The target is a membrane protein from Clostridium, and the binder is a 74-residue minibinder.

Target sequence: MTQYEKMVATAQTYGIEVYELDEFRGRSGFYSDNVIMLNKDLTDKEKYCIMFEELGHHFTTVGDISDQTKIENRKQEVIARRWSYEKIIGIVDLINAHNNGCKSKYEVAEYLNVTEELLEEVLGYYKCKYPDYFQIDNYYLIFNNGLEVIEKIQFTYK

Starting binder sequence: SMEERIEEVLKRAGSEEMARILRDLIRRMREAGFSEMMIYIRADELADKLKSGEATPEEGKIFIELALTDPMQI

In silico complex, binder last:
Amino acid sequence: MTQYEKMVATAQTYGIEVYELDEFRGRSGFYSDNVIMLNKDLTDKEKYCIMFEELGHHFTTVGDISDQTKIENRKQEVIARRWSYEKIIGIVDLINAHNNGCKSKYEVAEYLNVTEELLEEVLGYYKCKYPDYFQIDNYYLIFNNGLEVIEKIQFTYK
Amino acid sequence: SMEERIEEVLKRAGSEEMARILRDLIRRMREAGFSEMMIYIRADELADKLKSGEATPEEGKIFIELALTDPMQI
């Protein structure tokens, strides 16, 4: 299964239906009322990234306090928390795993106390958010092919 | 394209020696299997250091050796 097909299956377990449309002029995707609509002509990679964007829009708009007082809103809060990947694994957490000497997805997942599957989801989210790279302090993080963390080179004898 | 971005970095070299050092970085990182994005980032960093005078050409050669010790990826 492609990453897109896995994401669709995951969305369906949360009660979100995904449709691909032929005539989707001017839009790559759309979300309303637990339905995601995607342009059929997009590549699977493009559809995968748009699903994060559409789900992110939904869950960020449903997260106010008044939505938390109902049983159905608590279920939607759990879904929204899953799509808040930055709270699960932050950029600093990834840098700390690198500095701790983690050399594989397994080691990073163990260091962060998460499953490898969840780590893959979070890295997929960051890949969509930062298609080039993300720079903070002396670090660059590249998400194109998993995770690359590099530190700026300093000449300390100057 | 990434090739165009890397070529733009090479044009910032102020001398043939600096250009040769940047090309050597790029070639050696590609031979080692680094991603094109990582190569671009390191080339951009080295070009800035050489242009500003923060690194001499000899220090640029040291930069290449340090860059080659980076983890590849997870």
């Amino acid at each position: 299964m492609t990453q897109y097909e896995k994401m669709v299956a995951t969305a369906q377990t949360y009660g979100i239906e995904v449709y691909e449309l032929d005539e989707f002029r001017g839009r790559s995707g759309f979300y309303s009322d637990n339905v995601i609509m995607l342009n059929k002509d997009l590549t699977d990679k493009e559809k995968y990234c748009i699903m994060f964007e559409e789900l992110g829009h939904h869950f960020t708009t449903v997260g106010d306090i008044s939505d938390q007082t109902k049983i159905e809103n608590r279920k939607q809060e759990v879904i929204a928390r899953r799509w808040s990947y930055e709270k699960i694994i932050g950029i600093v957490d990834l840098i700390n795993a690198h500095n701790n000497g983690c050399k594989s997805k397994y080691e990073v997942a163990e260091y962060l106390n998460v499953t490898e599957e969840l780590l893959e989801e979070v890295l997929g989210y960051y890949k969509c958010k930062y298609p080039d790279y993300f720079q903070i302090d002396n670090y660059y993080l590249i998400f194109n092919n998993g995770l690359e963390v590099i530190e700026k080179i300093q000449f300390t004898y100057k | 394209s990434m090739e165009e971005r890397i070529e733009e970095v090479l044009k910032r070299a102020g001398s043939e020696e600096m250009a040769r050092i940047l090309r050597d970085l790029i070639r050696r990182m590609r031979e080692a299997g680094f991603s094109e994005m990582m190569i671009y980032i390191r080339a951009d960093e080295l070009a800035d250091k050489l242009k500003s005078g923060e690194a001499t050409p000899e220090e640029g050669k040291i930069f290449i050796e340090l860059a080659l010790t980076d983890p590849m990826q997870i």

No laboratory affinity data support the outcomes below; structures and binding results alike are computed predictions.

Trial 1: what happens when the starting binder takes Ile41 to Leu in helix 3, Glu59 to Val and Leu66 to Phe in helix 4, and Ile74 to Met in the C-terminal strand?

Prediction: binding is weaker, so the starting design remains the current lead. Leu41 keeps Ile41's contacts with the target's Tyr133, Tyr140, Ile142 and Ile150, and Phe66 adds Phe155 to Ile153. Val59, however, keeps only Phe155, where Glu59 also hydrogen-bonds Tyr157 and forms a salt bridge with Lys158. Met74 loses Lys103 and the strand's backbone pairing with Leu147. Losing a charge pair may contribute, but the four mutations are not separated.

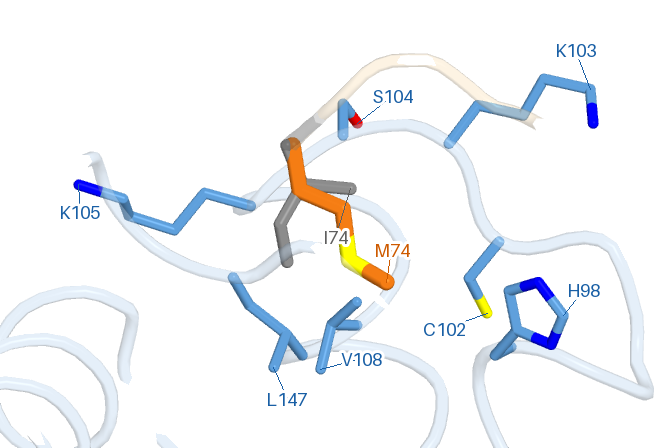
Ile74 to Met, with the old side chain in gray, the new one in orange and target residues including Ser104, Val108 and Leu147 in blue. Throughout, dashed lines are the polar contacts of just the one model drawn; only those that persist from model to model count as bonds in the text.

Trial 2: what if the starting design instead takes Phe34 to Leu in a loop, Lys49 to Gln at the end of helix 3, Ile62 to Arg in helix 4, and Asp70 to Asn in the loop before the strand?

Prediction: this is a better predicted binder, and all four mutations carry forward into a new current lead. Gln49 keeps Lys49's hydrogen bond to the backbone of the target's Ile153, and Arg62 still packs against Phe155. Residue 34 touches nothing steadily in either version. Asn70 gives up Ile150 for a marginal contact with Lys103, while nearby Met72 gains His98, Cys102 and Leu147. One plausible inference is that neutral Gln49 sits more easily than lysine near the target's Lys152.

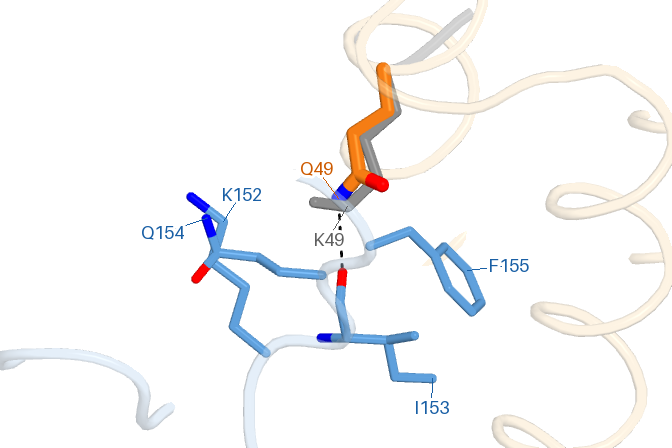
Lys49 to Gln, near the target's Lys152, Ile153, Gln154 and Phe155.

Trial 3: how does the current lead respond to Ser35 to Ile in a loop, Met37 to Phe and Arg42 to Trp in helix 3, and Ile74 to Val in the strand?

Prediction: affinity is far lower, and the current lead stands. The model does not settle on a trustworthy bound arrangement, so the new contacts cannot be read. What is at stake is clear from the lead: Ser35 hydrogen-bonds the target's Glu148, Met37 packs on Asp132 and Ile142, Arg42 hydrogen-bonds the backbone of Glu151, and Ile74 lies against Val108 and Leu147. Replacing polar Ser35 and charged Arg42 with hydrophobic side chains probably sacrifices those hydrogen bonds.

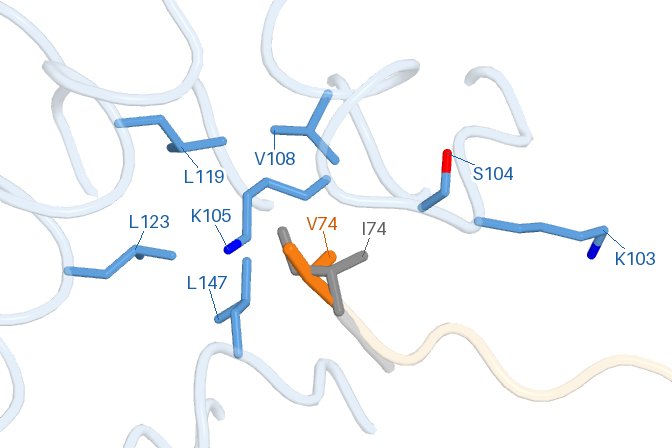
Ile74 to Val, with the target's Lys103, Ser104, Lys105, Val108, Leu119, Leu123 and Leu147.

Trial 4: what do Ser35 to Gly, Glu45 to Arg and Gln49 to Arg in helix 3, and Phe63 to Leu in helix 4 do to the current lead?

Prediction: the effect is strongly negative, and none of the four is kept. Again there is no dependable docked structure to compare. In the lead, Glu45 packs on the target's Lys152, Glu45 and Gln49 both hydrogen-bond the backbone of Ile153, and Phe63 packs on Ile153 and Phe155. Two new arginines bring positive charge close to Lys152, a likely source of repulsion, though the set does not isolate it.

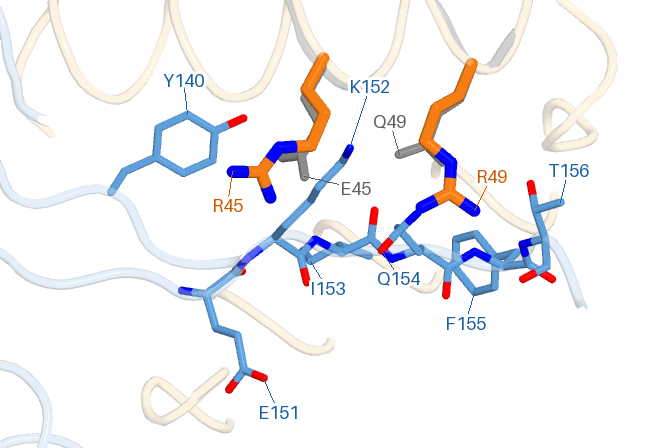
Glu45 to Arg and Gln49 to Arg, laid onto the earlier design's pose near the target's Tyr140, Lys152, Ile153 and Phe155.

Trial 5: can the current lead accommodate Arg5 to Lys in helix 1, Ser35 to Tyr, Met37 to Ser, and Gln49 to Asp?

Prediction: it becomes a poorer predicted binder, and the lead is unchanged. Lys5 preserves the salt bridge with the target's Asp132. Tyr35 packs on Asn145 and Glu148 but loses serine's hydrogen bond to Glu148; Ser37 makes one to Glu148 but no longer packs on Asp132. Asp49 loses the hydrogen bond to Ile153's backbone and keeps only marginal contacts. The smaller, polar Ser37 probably offers less hydrophobic packing than methionine.

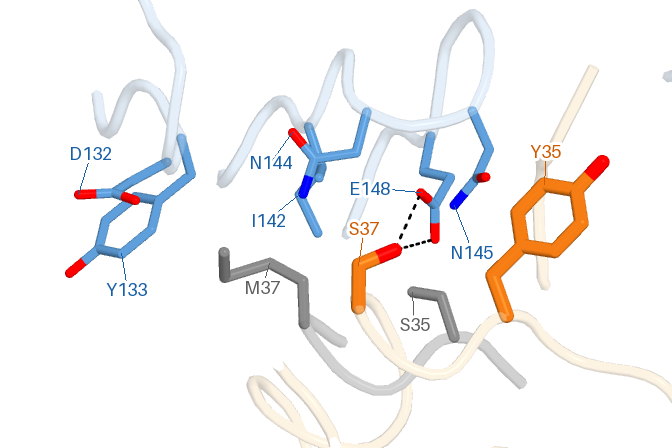
Met37 to Ser and Ser35 to Tyr, with the target's Asp132, Tyr133, Ile142, Asn144, Asn145 and Glu148.

Trial 6: what follows from Ile41 to Pro, Arg42 to Glu and Glu45 to Ser, all in helix 3, together with Met72 to Tyr in the strand?

Prediction: binding is far weaker, and the current lead is retained. No reliable interface emerges for this variant. In the lead, Ile41 packs on four target residues, Tyr133, Tyr140, Ile142 and Ile150, while Met72 covers His98, Cys102, Val108, Leu147 and Val149 and pairs with Val149 through the backbone. Proline is a poor fit inside a helix, so Pro41 may disturb the segment that presents these contacts.

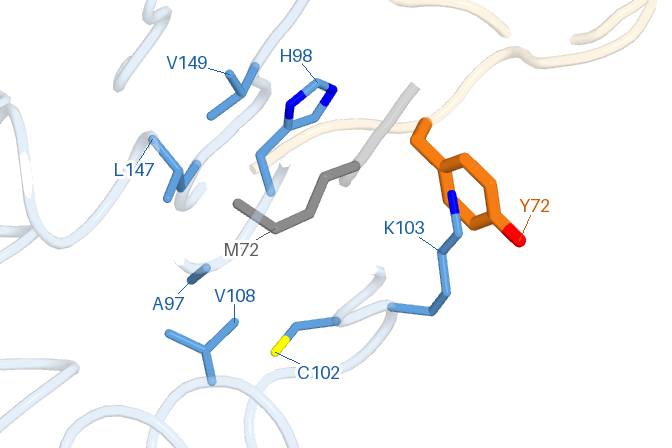
Met72 to Tyr, laid onto the earlier design's pose near the target's His98, Cys102, Val108, Leu147 and Val149.

Trial 7: does the current lead gain or lose from Arg5 to Asn, Arg42 to Val, Pro71 to Phe in the loop before the strand, and Gln73 to Tyr in the strand?

Prediction: it loses affinity, and the four mutations are dropped. Asn5 no longer reaches the target's Asp132. Val42 keeps Ile150 but loses Ile153 and the hydrogen bond to Glu151's backbone. Phe71 gains packing on Ile150 and a hydrogen bond from its own backbone to Lys103, while Tyr73 packs on Glu148 without glutamine's hydrogen bond. Uncharged replacements for two arginines likely cost polar interactions that the new packing does not repay.

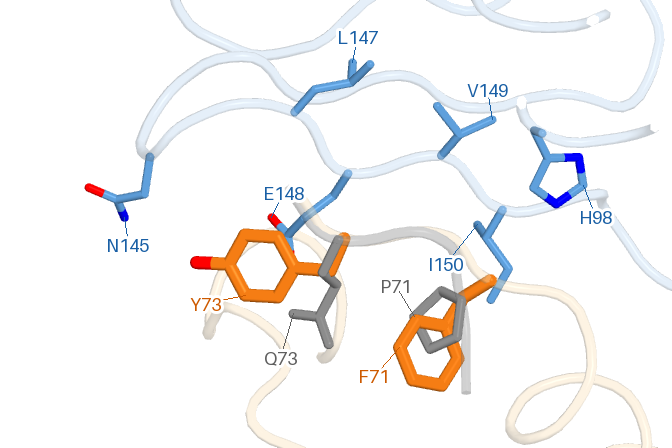
Gln73 to Tyr and Pro71 to Phe, with the target's His98, Asn145, Leu147, Glu148, Val149 and Ile150.

Trial 8: how does the lead fare with Arg5 to Ala, Ile41 to Val, Pro71 to Asp, and Ile74 to Arg?

Prediction: much worse, with affinity far lower and the lead kept as it is. The binding pose is too uncertain to give new contacts. In the lead, Ile74 packs on the target's Ser104, Lys105, Val108 and Leu147. Arginine there would put a positive charge beside Lys105 and among hydrophobic side chains, which plausibly hurts; the other three changes may contribute too.

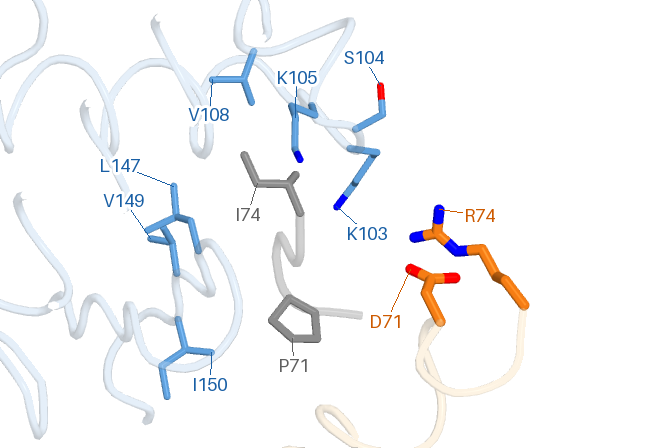
Ile74 to Arg and Pro71 to Asp, laid onto the earlier design's pose near the target's Lys105, Val108, Leu147 and Ile150.

Trial 9: what is the combined effect of Ile6 to Leu in helix 1, Arg42 to Ser and Glu45 to Leu in helix 3, and Gln73 to Arg in the strand?

Prediction: the effect is negative, and the current lead stays. Residue 6 has no steady target contact before or after. Leu45 packs on the target's Tyr140 and Lys152 but gives up glutamate's hydrogen bond to Ile153's backbone. Arg73 gains a salt bridge with Glu148. Ser42 retains only a faint contact with Ile150, having lost Ile153 and the hydrogen bond to Glu151's backbone. Serine's small size may explain that loss, which could outweigh the gains.

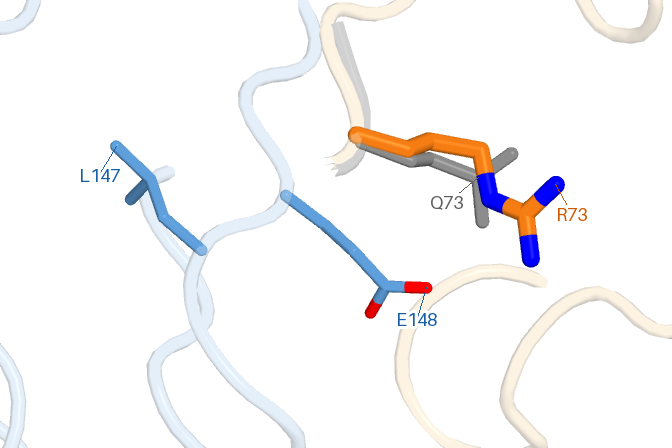
Gln73 to Arg, beside the target's Leu147 and Glu148.

Trial 10: what if the lead receives Arg5 to Glu, Ala55 to Arg in the loop before helix 4, Leu66 to Tyr, and Gln73 to Asn?

Prediction: this is a far poorer predicted binder, so nothing carries forward. Glu5 loses the salt bridge with the target's Asp132, Tyr66 keeps Ile153 but not Phe155, and Asn73 packs on Glu148 without a hydrogen bond. Arg55 does gain firmer packing on Phe155. Like charges at Glu5 and Asp132 are a reasonable suspect, not a proven cause.

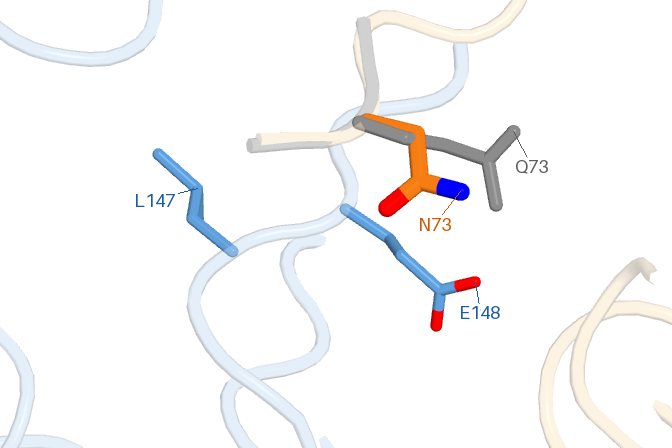
Gln73 to Asn, beside the target's Leu147 and Glu148.

Trial 11: how does the lead's hydrophobic face take Met38 to Ala and Ile41 to Trp in helix 3, with Phe63 to Ile and Leu66 to Trp in helix 4?

Prediction: predicted binding is far weaker, and the lead is unchanged. Ala38 loses the target's Glu148, Trp41 loses Ile142 and Ile150, and Ile63 loses Phe155. Trp66 exchanges Ile153 and Phe155 for Glu151. The likely problem is a shared loss of hydrophobic packing, since larger side chains at 41 and 66 do not restore it.

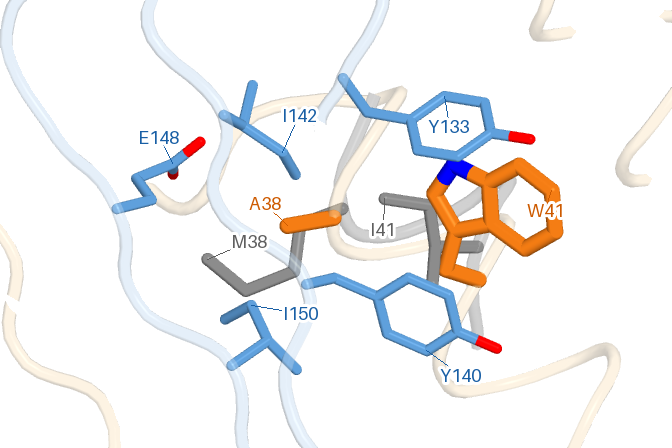
Ile41 to Trp and Met38 to Ala, with the target's Tyr133, Tyr140, Ile142, Glu148 and Ile150.

Trial 12: what becomes of the lead with Glu45 to Ile, Glu59 to Tyr, Phe63 to Gln, and Met72 to Asn?

Prediction: affinity falls sharply, and the lead is kept. Ile45 packs on the target's Tyr140 and Lys152, and Tyr59 still packs on Phe155. But Gln63 is left with a marginal contact to Ile153, and Asn72 has no steady contact at all, losing both methionine's packing and the backbone pairing with Val149. Small, polar asparagine is probably a poor substitute in this largely hydrophobic patch.

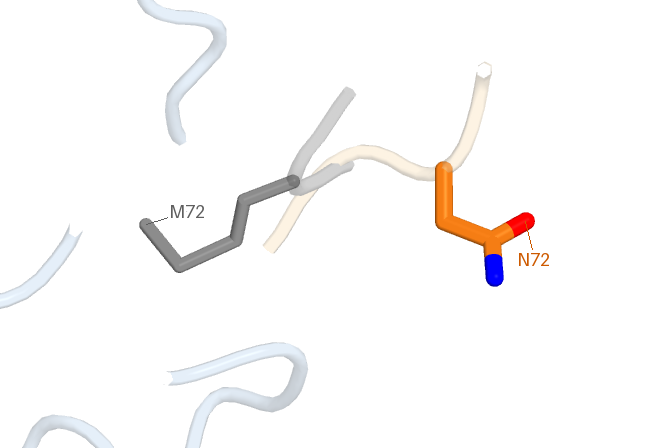
Met72 to Asn, with the old binder laid onto the new pose and no target residue close enough to be drawn.

Trial 13: what do Glu45 to Pro, Glu59 to Gln, Arg62 to Lys, and Ala67 to Gly in helix 4 do to the lead?

Prediction: the effect is strongly negative, and all four are set aside. The modelled complex is not dependable enough to show replacement contacts. In the lead, Glu45 touches the target's Lys152 and hydrogen-bonds Ile153's backbone, Glu59 and Arg62 pack on Phe155, and Ala67 only grazes Ile153. Proline at 45 may disrupt helix 3, though this set cannot prove it.

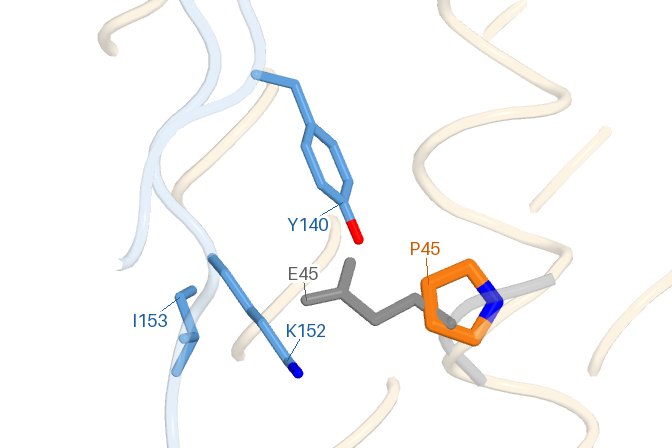
Glu45 to Pro, near the target's Tyr140, Lys152 and Ile153.

Trial 14: does anything change with Arg5 to Lys, Met38 to Val, Glu45 to Gln, and Arg62 to Glu?

Prediction: affinity is about the same, and the current lead is retained without these mutations. Val38 keeps the target's Glu148 and Ile150 and adds Ile142. Gln45 still packs on Lys152 but loses its hydrogen bond to Ile153's backbone, Glu62 keeps Phe155, and Lys5 loses Asp132. Valine's hydrophobic character probably suits position 38, while the near-level result leaves room for small effects that cancel.

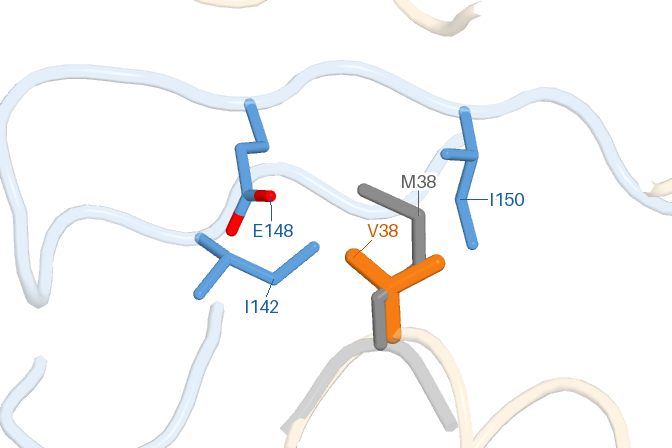
Met38 to Val, with the target's Ile142, Glu148 and Ile150.

Trial 15: what happens when the lead takes Met18 to Gln in helix 2, Glu45 to Leu, Glu54 to Val in the loop before helix 4, and Gln73 to Arg?

Prediction: binding is stronger, and all four mutations join the new current lead. Gln18 has no steady target contact. Leu45 packs on the target's Tyr140 and Lys152, and Arg73 adds a salt bridge to Glu148, as both do in trial 9's weaker set. Val54 extends glutamate's contact with Thr156 to Phe155 and Tyr157, and unchanged Gln49 gains hydrogen bonds to Gln154 and the backbone of Phe155. Hydrophobic valine probably suits this aromatic neighborhood better than charged glutamate.

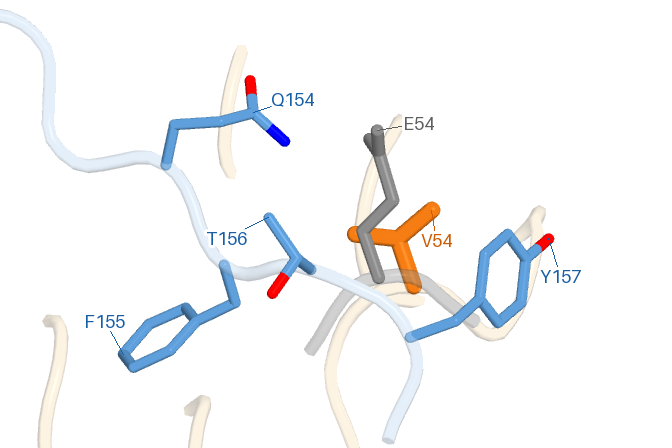
Glu54 to Val, with the target's Gln154, Phe155, Thr156 and Tyr157.

Trial 16: how does this new lead respond to Arg5 to Glu, Met37 to Ala, Ser52 to Asp near the end of helix 3, and Pro71 to Val?

Prediction: it becomes a far poorer predicted binder, and the lead stands. Glu5 loses the target's Asp132; Ala37 keeps Ile142 but also loses Asp132. Asp52 drops a slight contact with Tyr157, while Val71 still packs on Ile150. Elsewhere, Leu45 loses Tyr140 and Met72 loses Leu147. Placing Glu5 near like-charged Asp132 may contribute, as may alanine's smaller surface.

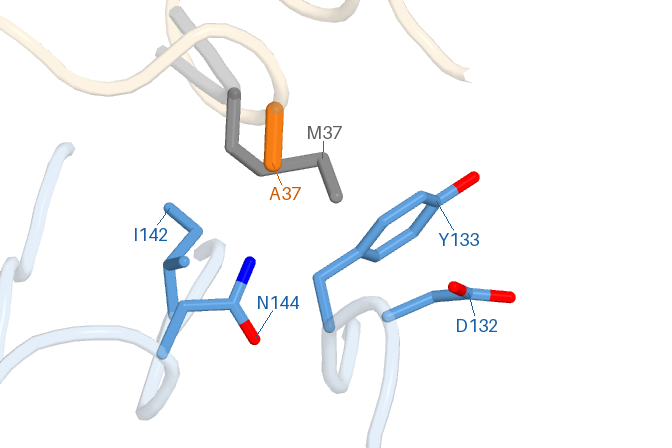
Met37 to Ala, with the target's Asp132, Tyr133, Ile142 and Asn144.

Trial 17: what if the lead takes Glu16 to Pro in helix 2, Arg42 to Thr, Val54 to Glu, and Asn70 to Thr?

Prediction: predicted affinity is lower, and the lead remains. Residue 16 has no steady target contact either way. Thr42 barely reaches the target's Ile150 and loses the hydrogen bond to Glu151's backbone. Glu54 keeps only a slight contact with Phe155, Thr70 loses its backbone hydrogen bond to Lys103, and Gln49 loses its bonds to Gln154 and Phe155. Returning a charge to position 54 probably weakens its hydrophobic packing.

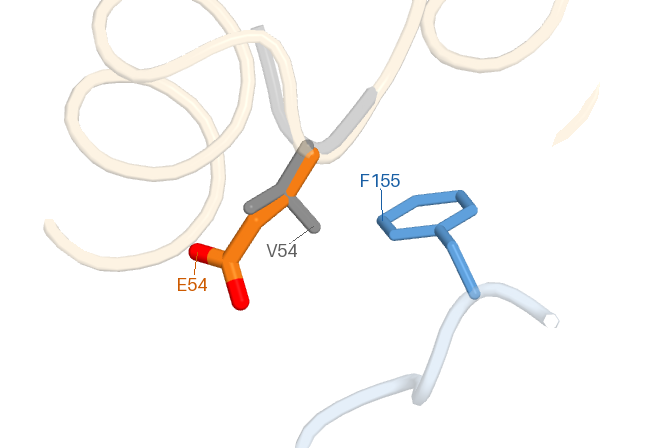
Val54 to Glu, with the old binder laid onto the new pose near the target's Phe155.

The overall best is therefore the design from trial 15, predicted to bind far more strongly than the start. It combines Phe34 to Leu, Lys49 to Gln, Ile62 to Arg and Asp70 to Asn with Met18 to Gln, Glu45 to Leu, Glu54 to Val and Gln73 to Arg.

Final binder sequence: SMEERIEEVLKRAGSEEQARILRDLIRRMREAGLSEMMIYIRADLLADQLKSGVATPEEGKRFIELALTNPMRI

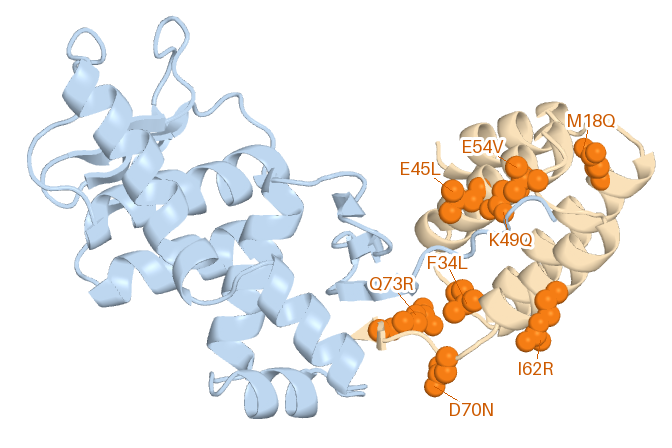
The whole final complex, with the target pale blue, the binder pale orange and the side chains that differ from the start shown as orange spheres.

What does this target want from a binder? The predictions favor a hydrophobic core with well-placed polar contacts around it. Ile41, Met37, Phe63, Leu66, Met72 and Ile74 carry much of the packing, and every set that replaces one of them is predicted to be weaker, though none is tested alone. Position 38 accepts methionine and perhaps valine. Near Phe155 and Tyr157, Val54 looks preferable to glutamate.

Arg42 deserves keeping: Trp, Glu, Val, Ser and Thr all appear in weaker sets, and where contacts can be read, its hydrogen bond to Glu151's backbone is lost. Gln49 suits the Ile153 to Phe155 edge, whereas arginine and aspartate there accompany losses. Arg73 can pair with Glu148, and Leu45 is compatible with the best design, but neither guarantees a gain. Arg5 can pair with Asp132, yet trial 14 loses that link at little predicted cost; glutamate at 5 is the riskier choice.

The predictions advise against proline within helix 3, extra positive charge near Lys152 or Lys105, and polar replacements in the Met72 patch. Because mutations arrive in groups, these are guides to the next test, not separate proofs.